Designing an antibody Fv against the HicA toxin

The target is HicA, the toxin of a toxin-antitoxin system from Dyadobacter: MKARKSKDIQKALQKQGFESFTEKDHHQLHYLVVDGKKQAIFTYVGKAPLSPELMDTLSGQLQLSEEKMAESFFSGRLNPEKYVGMLREKEIIG

The starting Fv, numbered sequentially along its heavy (H:) and light (L:) chains: VH: QVQLQQPGAELVKPGASVKLSCKASGYIFTVYPMNWVKQRPGQGLEWIGNVYIAEDDINYNEKFKNKATLTVDTSSSTAYMQLSSLTSDDSAFYYCVREENFIFDYWGQGTLVTVSA VL: EIVMTQAAPSVPVTPGESVSISCRSSKSINPEVADLLLNWFLQRPGQSPQLLIYRASARASGVPDRFSGSGSETAFTLRTSRVEAEDVGVYYCMQASVSSSTFGSGTKLELK

Predicted structure:
Amino acid sequence: MKARKSKDIQKALQKQGFESFTEKDHHQLHYLVVDGKKQAIFTYVGKAPLSPELMDTLSGQLQLSEEKMAESFFSGRLNPEKYVGMLREKEIIG
Amino acid sequence: QVQLQQPGAELVKPGASVKLSCKASGYIFTVYPMNWVKQRPGQGLEWIGNVYIAEDDINYNEKFKNKATLTVDTSSSTAYMQLSSLTSDDSAFYYCVREENFIFDYWGQGTLVTVSA
Amino acid sequence: EIVMTQAAPSVPVTPGESVSISCRSSKSINPEVADLLLNWFLQRPGQSPQLLIYRASARASGVPDRFSGSGSETAFTLRTSRVEAEDVGVYYCMQASVSSSTFGSGTKLELK
Repeated sequence: MKARKSKDIQKALQKQGFESFTEKDHHQLHYLVVDGKKQAIFTYVGKAPLSPELMDTLSGQLQLSEEKMAESFFSGRLNPEKYVGMLREKEIIG
Repeated sequence: QVQLQQPGAELVKPGASVKLSCKASGYIFTVYPMNWVKQRPGQGLEWIGNVYIAEDDINYNEKFKNKATLTVDTSSSTAYMQLSSLTSDDSAFYYCVREENFIFDYWGQGTLVTVSA
Repeated sequence: EIVMTQAAPSVPVTPGESVSISCRSSKSINPEVADLLLNWFLQRPGQSPQLLIYRASARASGVPDRFSGSGSETAFTLRTSRVEAEDVGVYYCMQASVSSSTFGSGTKLELK
């Protein structure tokens, strides 16, 4: 995975339908919302840039097992309906 | 296989300090926050604090901010907790706990600290 | 501060019974995520705590399917069907957060 800045990751999450919750300035909880319903897919992202190893871990937390799809997710090129469709196909969400 | 290795016991005198270690293996140490938990014998669990290792972000339970100091050594994949000004109230098991996404998934076996005159 | 309350300090059981253990939070930090932050642990005698349930309802790896969790917002339940002798111990709920985490007081499951 490419290393990425925190703000670019947060923009990608927002595009894919994640909402944020902050208890502290350093970390934000991001959880997926589909059709107004909170889903059991979430992660947190700090303020620091993420190394390639941390980006691999983050991709796994978001159920992005294939690198091409993960890179499209974080570059902002992935269609949100394709991401949600993948999760439904794999029965990760309803 | 994730492992968190802690010494089994520490005997210390009142008023002294002790530095407890937690050596991590089987995963990338800097990716996951490390937490510390206290349990007095026969009693419940208390969260002491955590370290977000890559961010160098350390958070304390208010009850422990003047008792515990959390540090890490990334070169040895070891987390440390120093307990200062020890009293009998500090006699307890102390666990290190790995966190993934707010889930305390792996626990050390605990170090029993005994504060005795 | 979120106080986690387990109203029953102990629950006597006979092997083969089904039991429920309750946990309530004094409030949620955010009701929309409270269930994503709720975990259950079992501490068997002489052992460190073991994760059983995370995100209120998901079983941890290696945990038998007789264990289940449910609940939302401020009220959560751990259930175990057909209790076995190895299920004896103290059950703790925990609400996690980035700022602080808090455990329930524990519920001891003990044989009659």

All structures and binding outcomes here are computed predictions, not measurements.

1. Q: L:R55, in CDR-L2, packs against target F42. What is the predicted consequence of L:R55->W for binding? A: Decline. The Fv settles into a different pose, with the tryptophan against target L54, T57 and Q61. A rigid, bulky ring may not fit where the flexible arginine lies along F42. The starting Fv remains the working design.

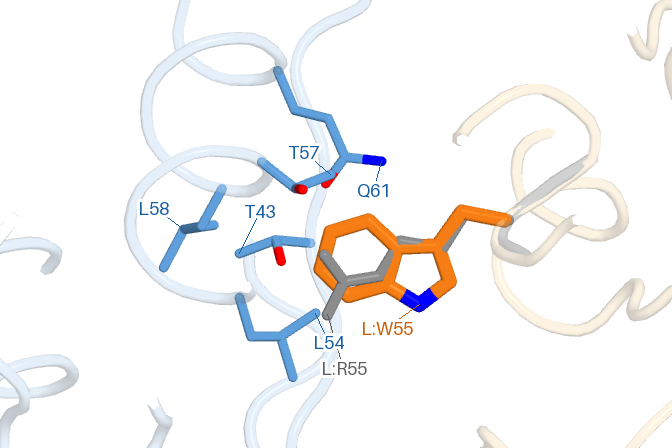
L:R55->W is shown with target T43, L54, T57, L58 and Q61, with the old side chain gray, the new one orange and the target blue. In every panel, a dashed line is a polar contact in that particular model; the text counts only contacts that most of the models share.

2. Q: L:R55 rests on target F42, and L:S97, in CDR-L3, hydrogen-bonds to target E23. Would L:R55->K/L:S97->V hurt binding? A: Yes, it is predicted to hurt badly, and no reliable pose emerges. Lysine keeps the charge but lacks arginine's flat guanidinium group, while valine has no hydroxyl to offer E23. Either loss could be responsible.

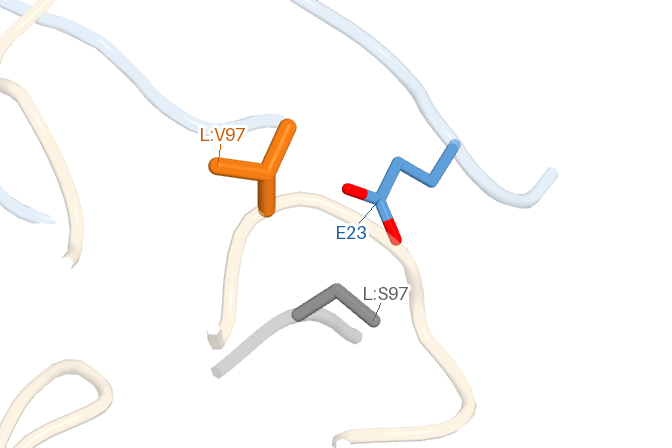
L:S97->V is shown beside target E23.

3. Q: L:A34, in CDR-L1, makes no lasting contact with the target. In which direction does L:A34->Y move binding? A: Sharply downward, by prediction, with no dependable placement of the Fv. Its neighbors L:V33 and L:D35 both engage the target, so a large ring between them may crowd or reshape the loop.

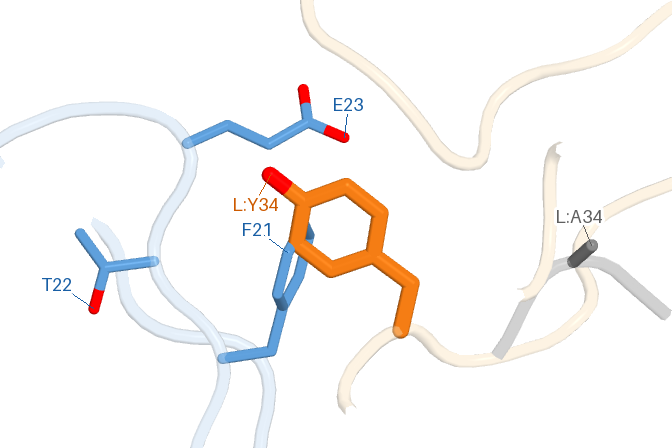
L:A34->Y appears with target F21, T22 and E23.

4. Q: L:L36, also in CDR-L1, packs against target K38, A40 and F42. Were the binder to carry L:L36->V, how would it fare against the working design? A: Likely far worse, and its position on the target becomes uncertain. Valine is still hydrophobic, but it is shorter and branches next to the backbone, so it probably cannot fill the space that leucine does.

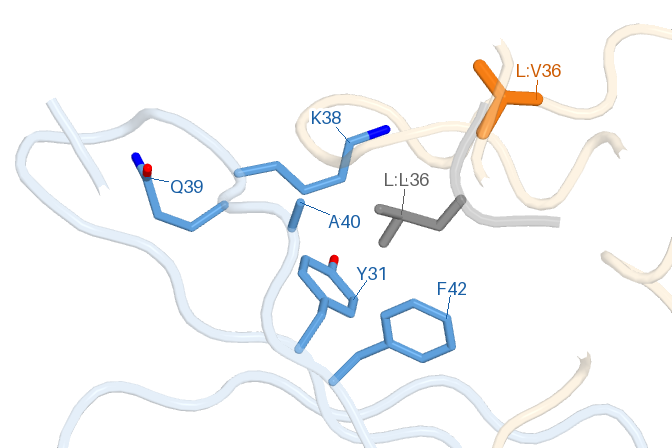
L:L36->V is drawn with target Y31, K38, Q39, A40 and F42.

5. Q: H:E100, in CDR-H3, only grazes target Q61. How would binding shift with H:E100->V? A: It would likely weaken greatly, and no convincing complex forms in the model. So faint a contact does not explain the loss. Glutamate may support the loop's shape or provide a polar partner near Q61, in ways valine cannot.

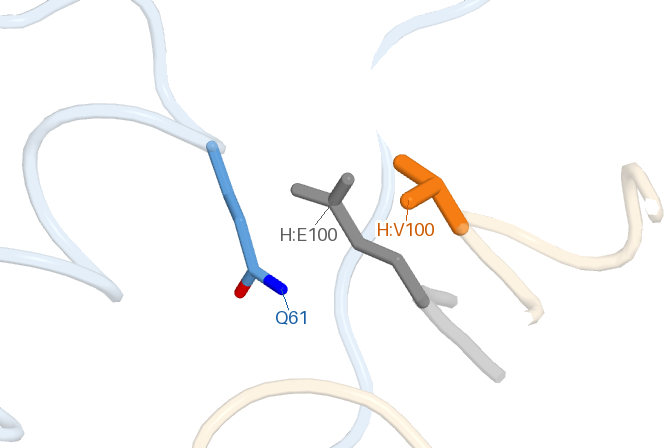
H:E100->V is shown near target Q61.

6. Q: H:F102, in CDR-H3, packs against target L29, F42 and Y44, while the backbone of L:E32, in CDR-L1, hydrogen-bonds to target K38. What does H:F102->S/L:E32->R do to binding? A: It is predicted to weaken it severely, leaving the pose unresolved. Serine withdraws an aromatic ring from a hydrophobic patch, and arginine brings positive charge toward a lysine. Both are plausible costs, and this mutant cannot separate them.

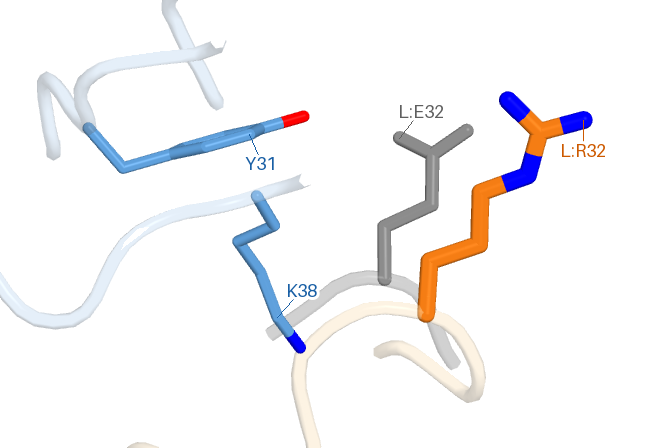
L:E32->R appears with target Y31 and K38.

7. Q: L:I29, in CDR-L1, packs against target F21. What verdict describes the predicted effect of L:I29->R? A: Improvement. The arginine only brushes target E23. Elsewhere, H:E100 gains a hydrogen bond to target Q61, and L:L36 loses its packing on target K38. Attraction to the acidic E23 or a small resettling of the Fv may help, though the arginine's own contact explains little. The working design now carries L:I29->R.

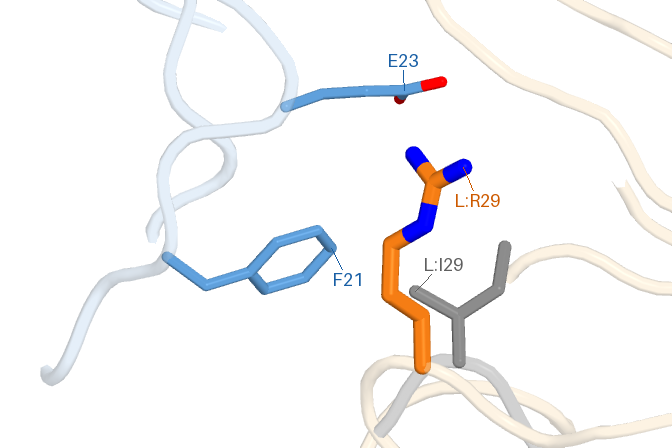
L:I29->R is drawn with target F21 and E23.

8. Q: H:A54, in CDR-H2, touches target L54, and H:F102 sits against target L29, F42 and Y44. Would H:A54->F/H:F102->L harm binding? A: Yes, a large loss is predicted, with no trustworthy pose. Phenylalanine may be too big for the alanine's place, and leucine may be a poor substitute for a ring among aromatic neighbors. Both mutants that replace H:F102 fare badly, but each includes another change, so its role is not isolated.

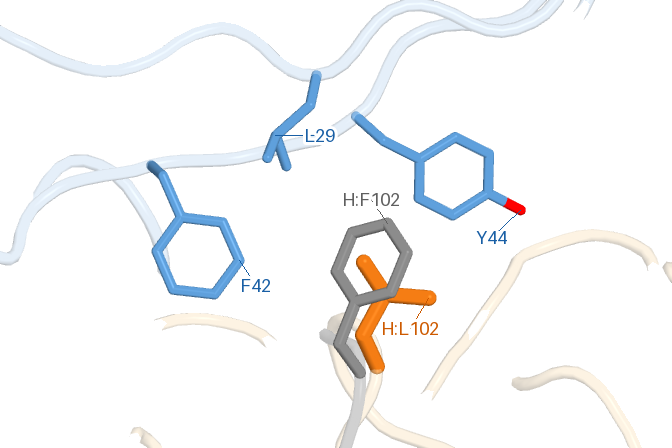
H:F102->L is shown with target L29, F42 and Y44.

9. Q: L:V33, in CDR-L1, packs against target F21 and Y31. Which way does L:V33->E move binding? A: Steeply downward, according to the prediction. Glutamate keeps both contacts and adds a hydrogen bond to Y31. Some heavy-chain packing appears on target H27 and T43, but H:E100 and H:N101 lose target Q61, and H:V31 loses target E53. Placing a charge against aromatic rings probably costs more than the new bond repays.

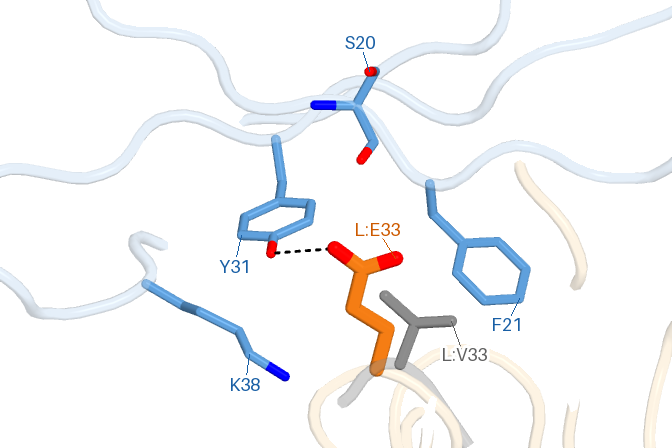
L:V33->E appears with target S20, F21, Y31 and K38.

10. Q: H:Y52, in CDR-H2, packs against target Y44, and L:L37, in CDR-L1, lightly touches target L29. How would H:Y52->R/L:L37->N fare against the working design? A: Likely much worse. The arginine hardly reaches Y44, the asparagine just grazes target F42, and H:E55 loses its packing on target A48. Lost aromatic packing is one possible cause, and a polar residue unsettling CDR-L1 is another.

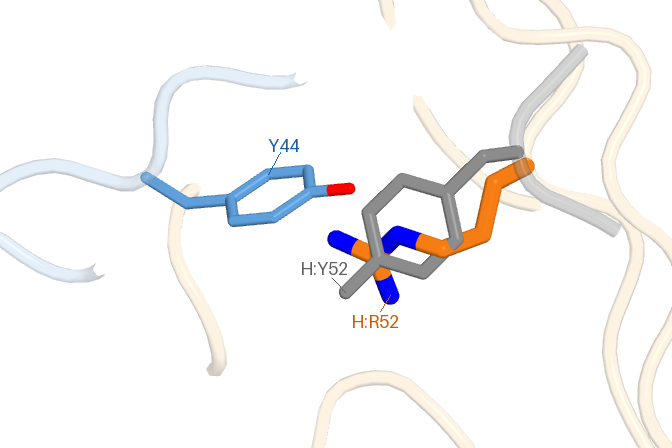
H:Y52->R is drawn beside target Y44.

11. Q: H:D57, in CDR-H2, hydrogen-bonds to target H27, while H:I103, in CDR-H3, has no stable target contact. How would binding shift with H:D57->Y/H:I103->T? A: It would probably strengthen. The tyrosine packs against target D25 and H27 and hydrogen-bonds to D25, while the threonine stays off the target. H:E55 takes up a hydrogen bond to H27, and L:E32 gains packing on target Y31. Swapping a negative charge near D25 for a ring that can donate a hydrogen bond is an appealing explanation, but neither change is tested alone. Both join L:I29->R in the working design.

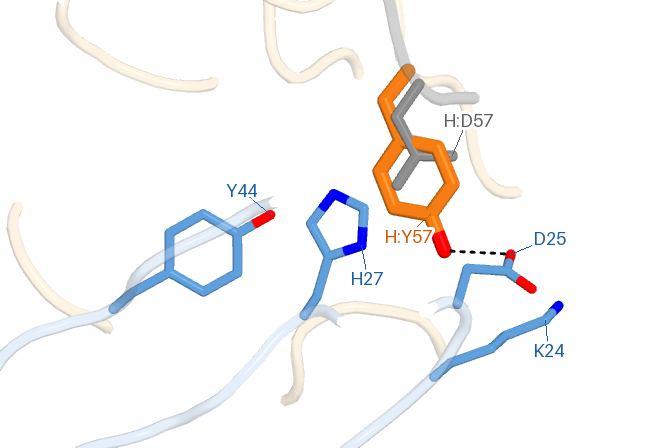
H:D57->Y is shown with target K24, D25, H27 and Y44.

12. Q: H:V31, in CDR-H1, packs against target E53 and L54. What does H:V31->I do to binding? A: Nothing notable, as predicted binding holds steady. Isoleucine keeps these helix contacts and reaches target T57, while L:R29 gains packing on target F21. There seems to be room for the extra carbon but little reward for it, and the working design keeps valine.

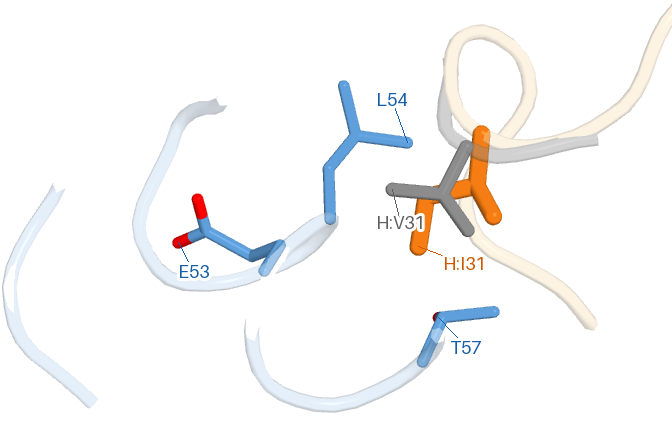
H:V31->I appears with target E53, L54 and T57.

13. Q: H:Y52 still rests against target Y44. What effect is expected from H:Y52->W? A: None. Tryptophan packs on the same residue, which suggests that either aromatic face serves and that the tyrosine hydroxyl is dispensable. The working design keeps tyrosine.

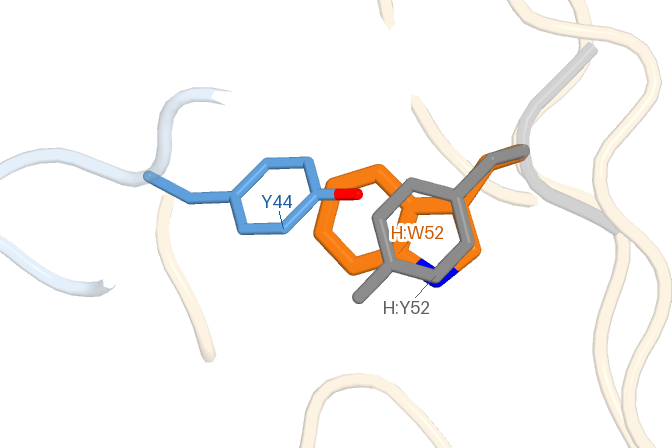
H:Y52->W is drawn beside target Y44.

14. Q: H:N101, in CDR-H3, hydrogen-bonds to the backbone of target F42 and packs against F42 and Q61. Would H:N101->F hurt binding? A: Yes, it is predicted to hurt a great deal. The ring spreads over target F42, T43, Y44 and Q61, and H:V31 reaches target T57, but the backbone bond is gone. So are the hydrogen bonds from H:E55 to Y44 and H:E100 to Q61, and the packing of L:V33 on target L29. Broader packing apparently cannot replace a well-placed amide.

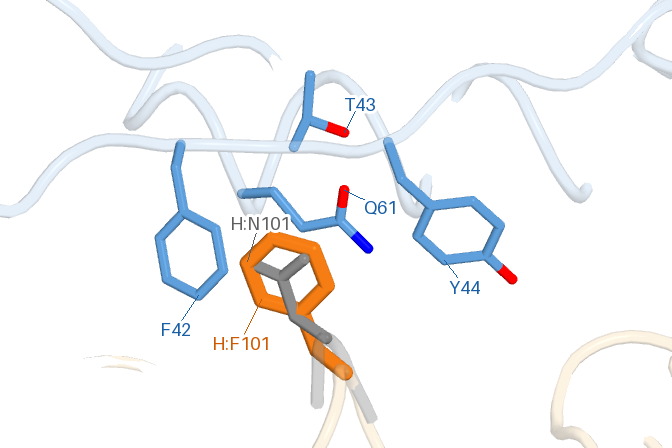
H:N101->F is shown with target F42, T43, Y44 and Q61.

15. Q: H:V31 lies against target E53 and L54, and H:N101 bonds to the target F42 backbone. In which direction does H:V31->N/H:N101->S move binding? A: Far downward, in the prediction. The new asparagine hydrogen-bonds to E53 and still touches L54. The serine packs on target Y44 and bonds to Q61 but misses the F42 backbone. In CDR-H2, some packing is gained on target H26 and H27, but H:Y57 lets go of D25 and H:E55 loses its bond to Y44. Serine may be too short for asparagine's job, though the change at H:31 could contribute.

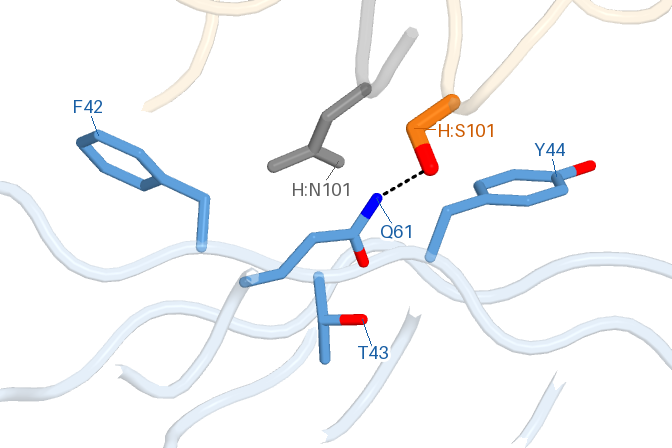
H:N101->S appears with target F42, T43, Y44 and Q61.

16. Q: H:N101 sits against target F42 and Q61, bonded to the F42 backbone. Were the binder to carry H:N101->Y, how would it compare with the working design? A: Likely far worse, with no credible pose. Tyrosine can form hydrogen bonds, but its hydroxyl lies at the far end of a bulky ring. Together with the phenylalanine and serine mutants, this suggests that the site needs both asparagine's reach and its polarity.

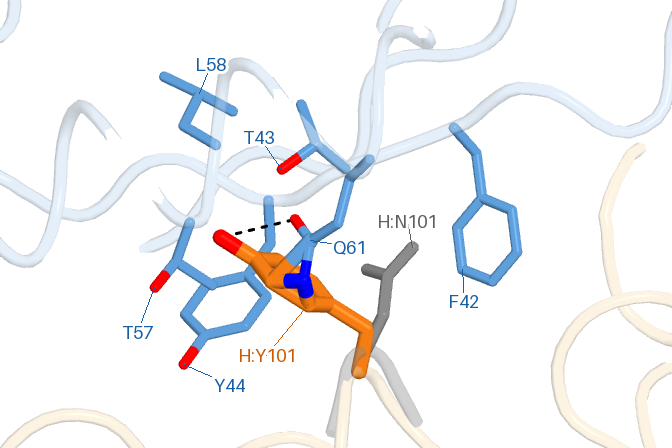
H:N101->Y is drawn with target F42, T43, Y44, T57, L58 and Q61.

The best design overall carries L:I29->R/H:D57->Y/H:I103->T. It is predicted to bind far better than the starting Fv, and its modelled interface is moderately confident.

Its sequence is: VH: QVQLQQPGAELVKPGASVKLSCKASGYIFTVYPMNWVKQRPGQGLEWIGNVYIAEDYINYNEKFKNKATLTVDTSSSTAYMQLSSLTSDDSAFYYCVREENFTFDYWGQGTLVTVSA VL: EIVMTQAAPSVPVTPGESVSISCRSSKSRNPEVADLLLNWFLQRPGQSPQLLIYRASARASGVPDRFSGSGSETAFTLRTSRVEAEDVGVYYCMQASVSSSTFGSGTKLELK

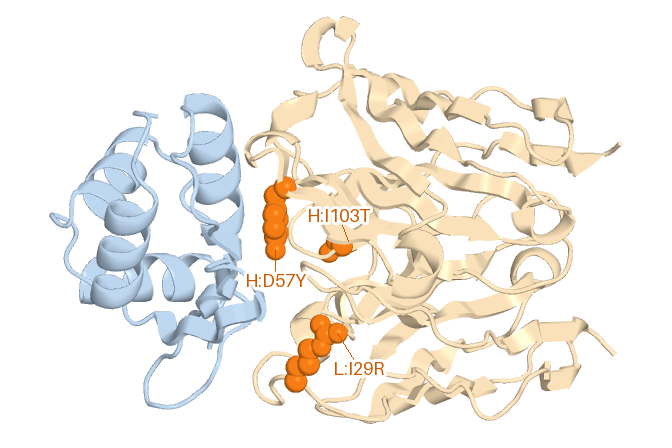
The whole final complex is shown with the target pale blue, the binder pale orange and the side chains that differ from the start as orange spheres.

The predictions favor a binder that covers the target's strand residues L29, Y31, F42 and Y44 with well-fitted hydrophobic side chains. That means phenylalanine at H:102, tyrosine or tryptophan at H:52, valine at L:33 and leucine at L:36, with arginine at L:55 lying on F42 and bonding to the A40 backbone. Against the target helix around L54, valine and isoleucine serve about equally at H:31.

They also favor precisely placed polar partners: asparagine at H:101 for the target F42 backbone and glutamate at H:100 for target Q61. The best design further pairs H:Y57 with target D25, H:E55 with H27 and Y44, L:D35 with K38 in a salt bridge, and L:S97 and the L:V98 backbone with E23. Arginine is preferred to isoleucine at L:29. The support for H:Y57, H:F102 and L:S97 comes from paired changes, so it is less direct.

The predictions disfavor large rings at L:34, L:55 and H:101, a negative charge at L:33, and valine at L:36 or H:100. On this target, added contacts are not expected to help when they come at the expense of a snug hydrophobic fit or the hydrogen bond to the F42 backbone.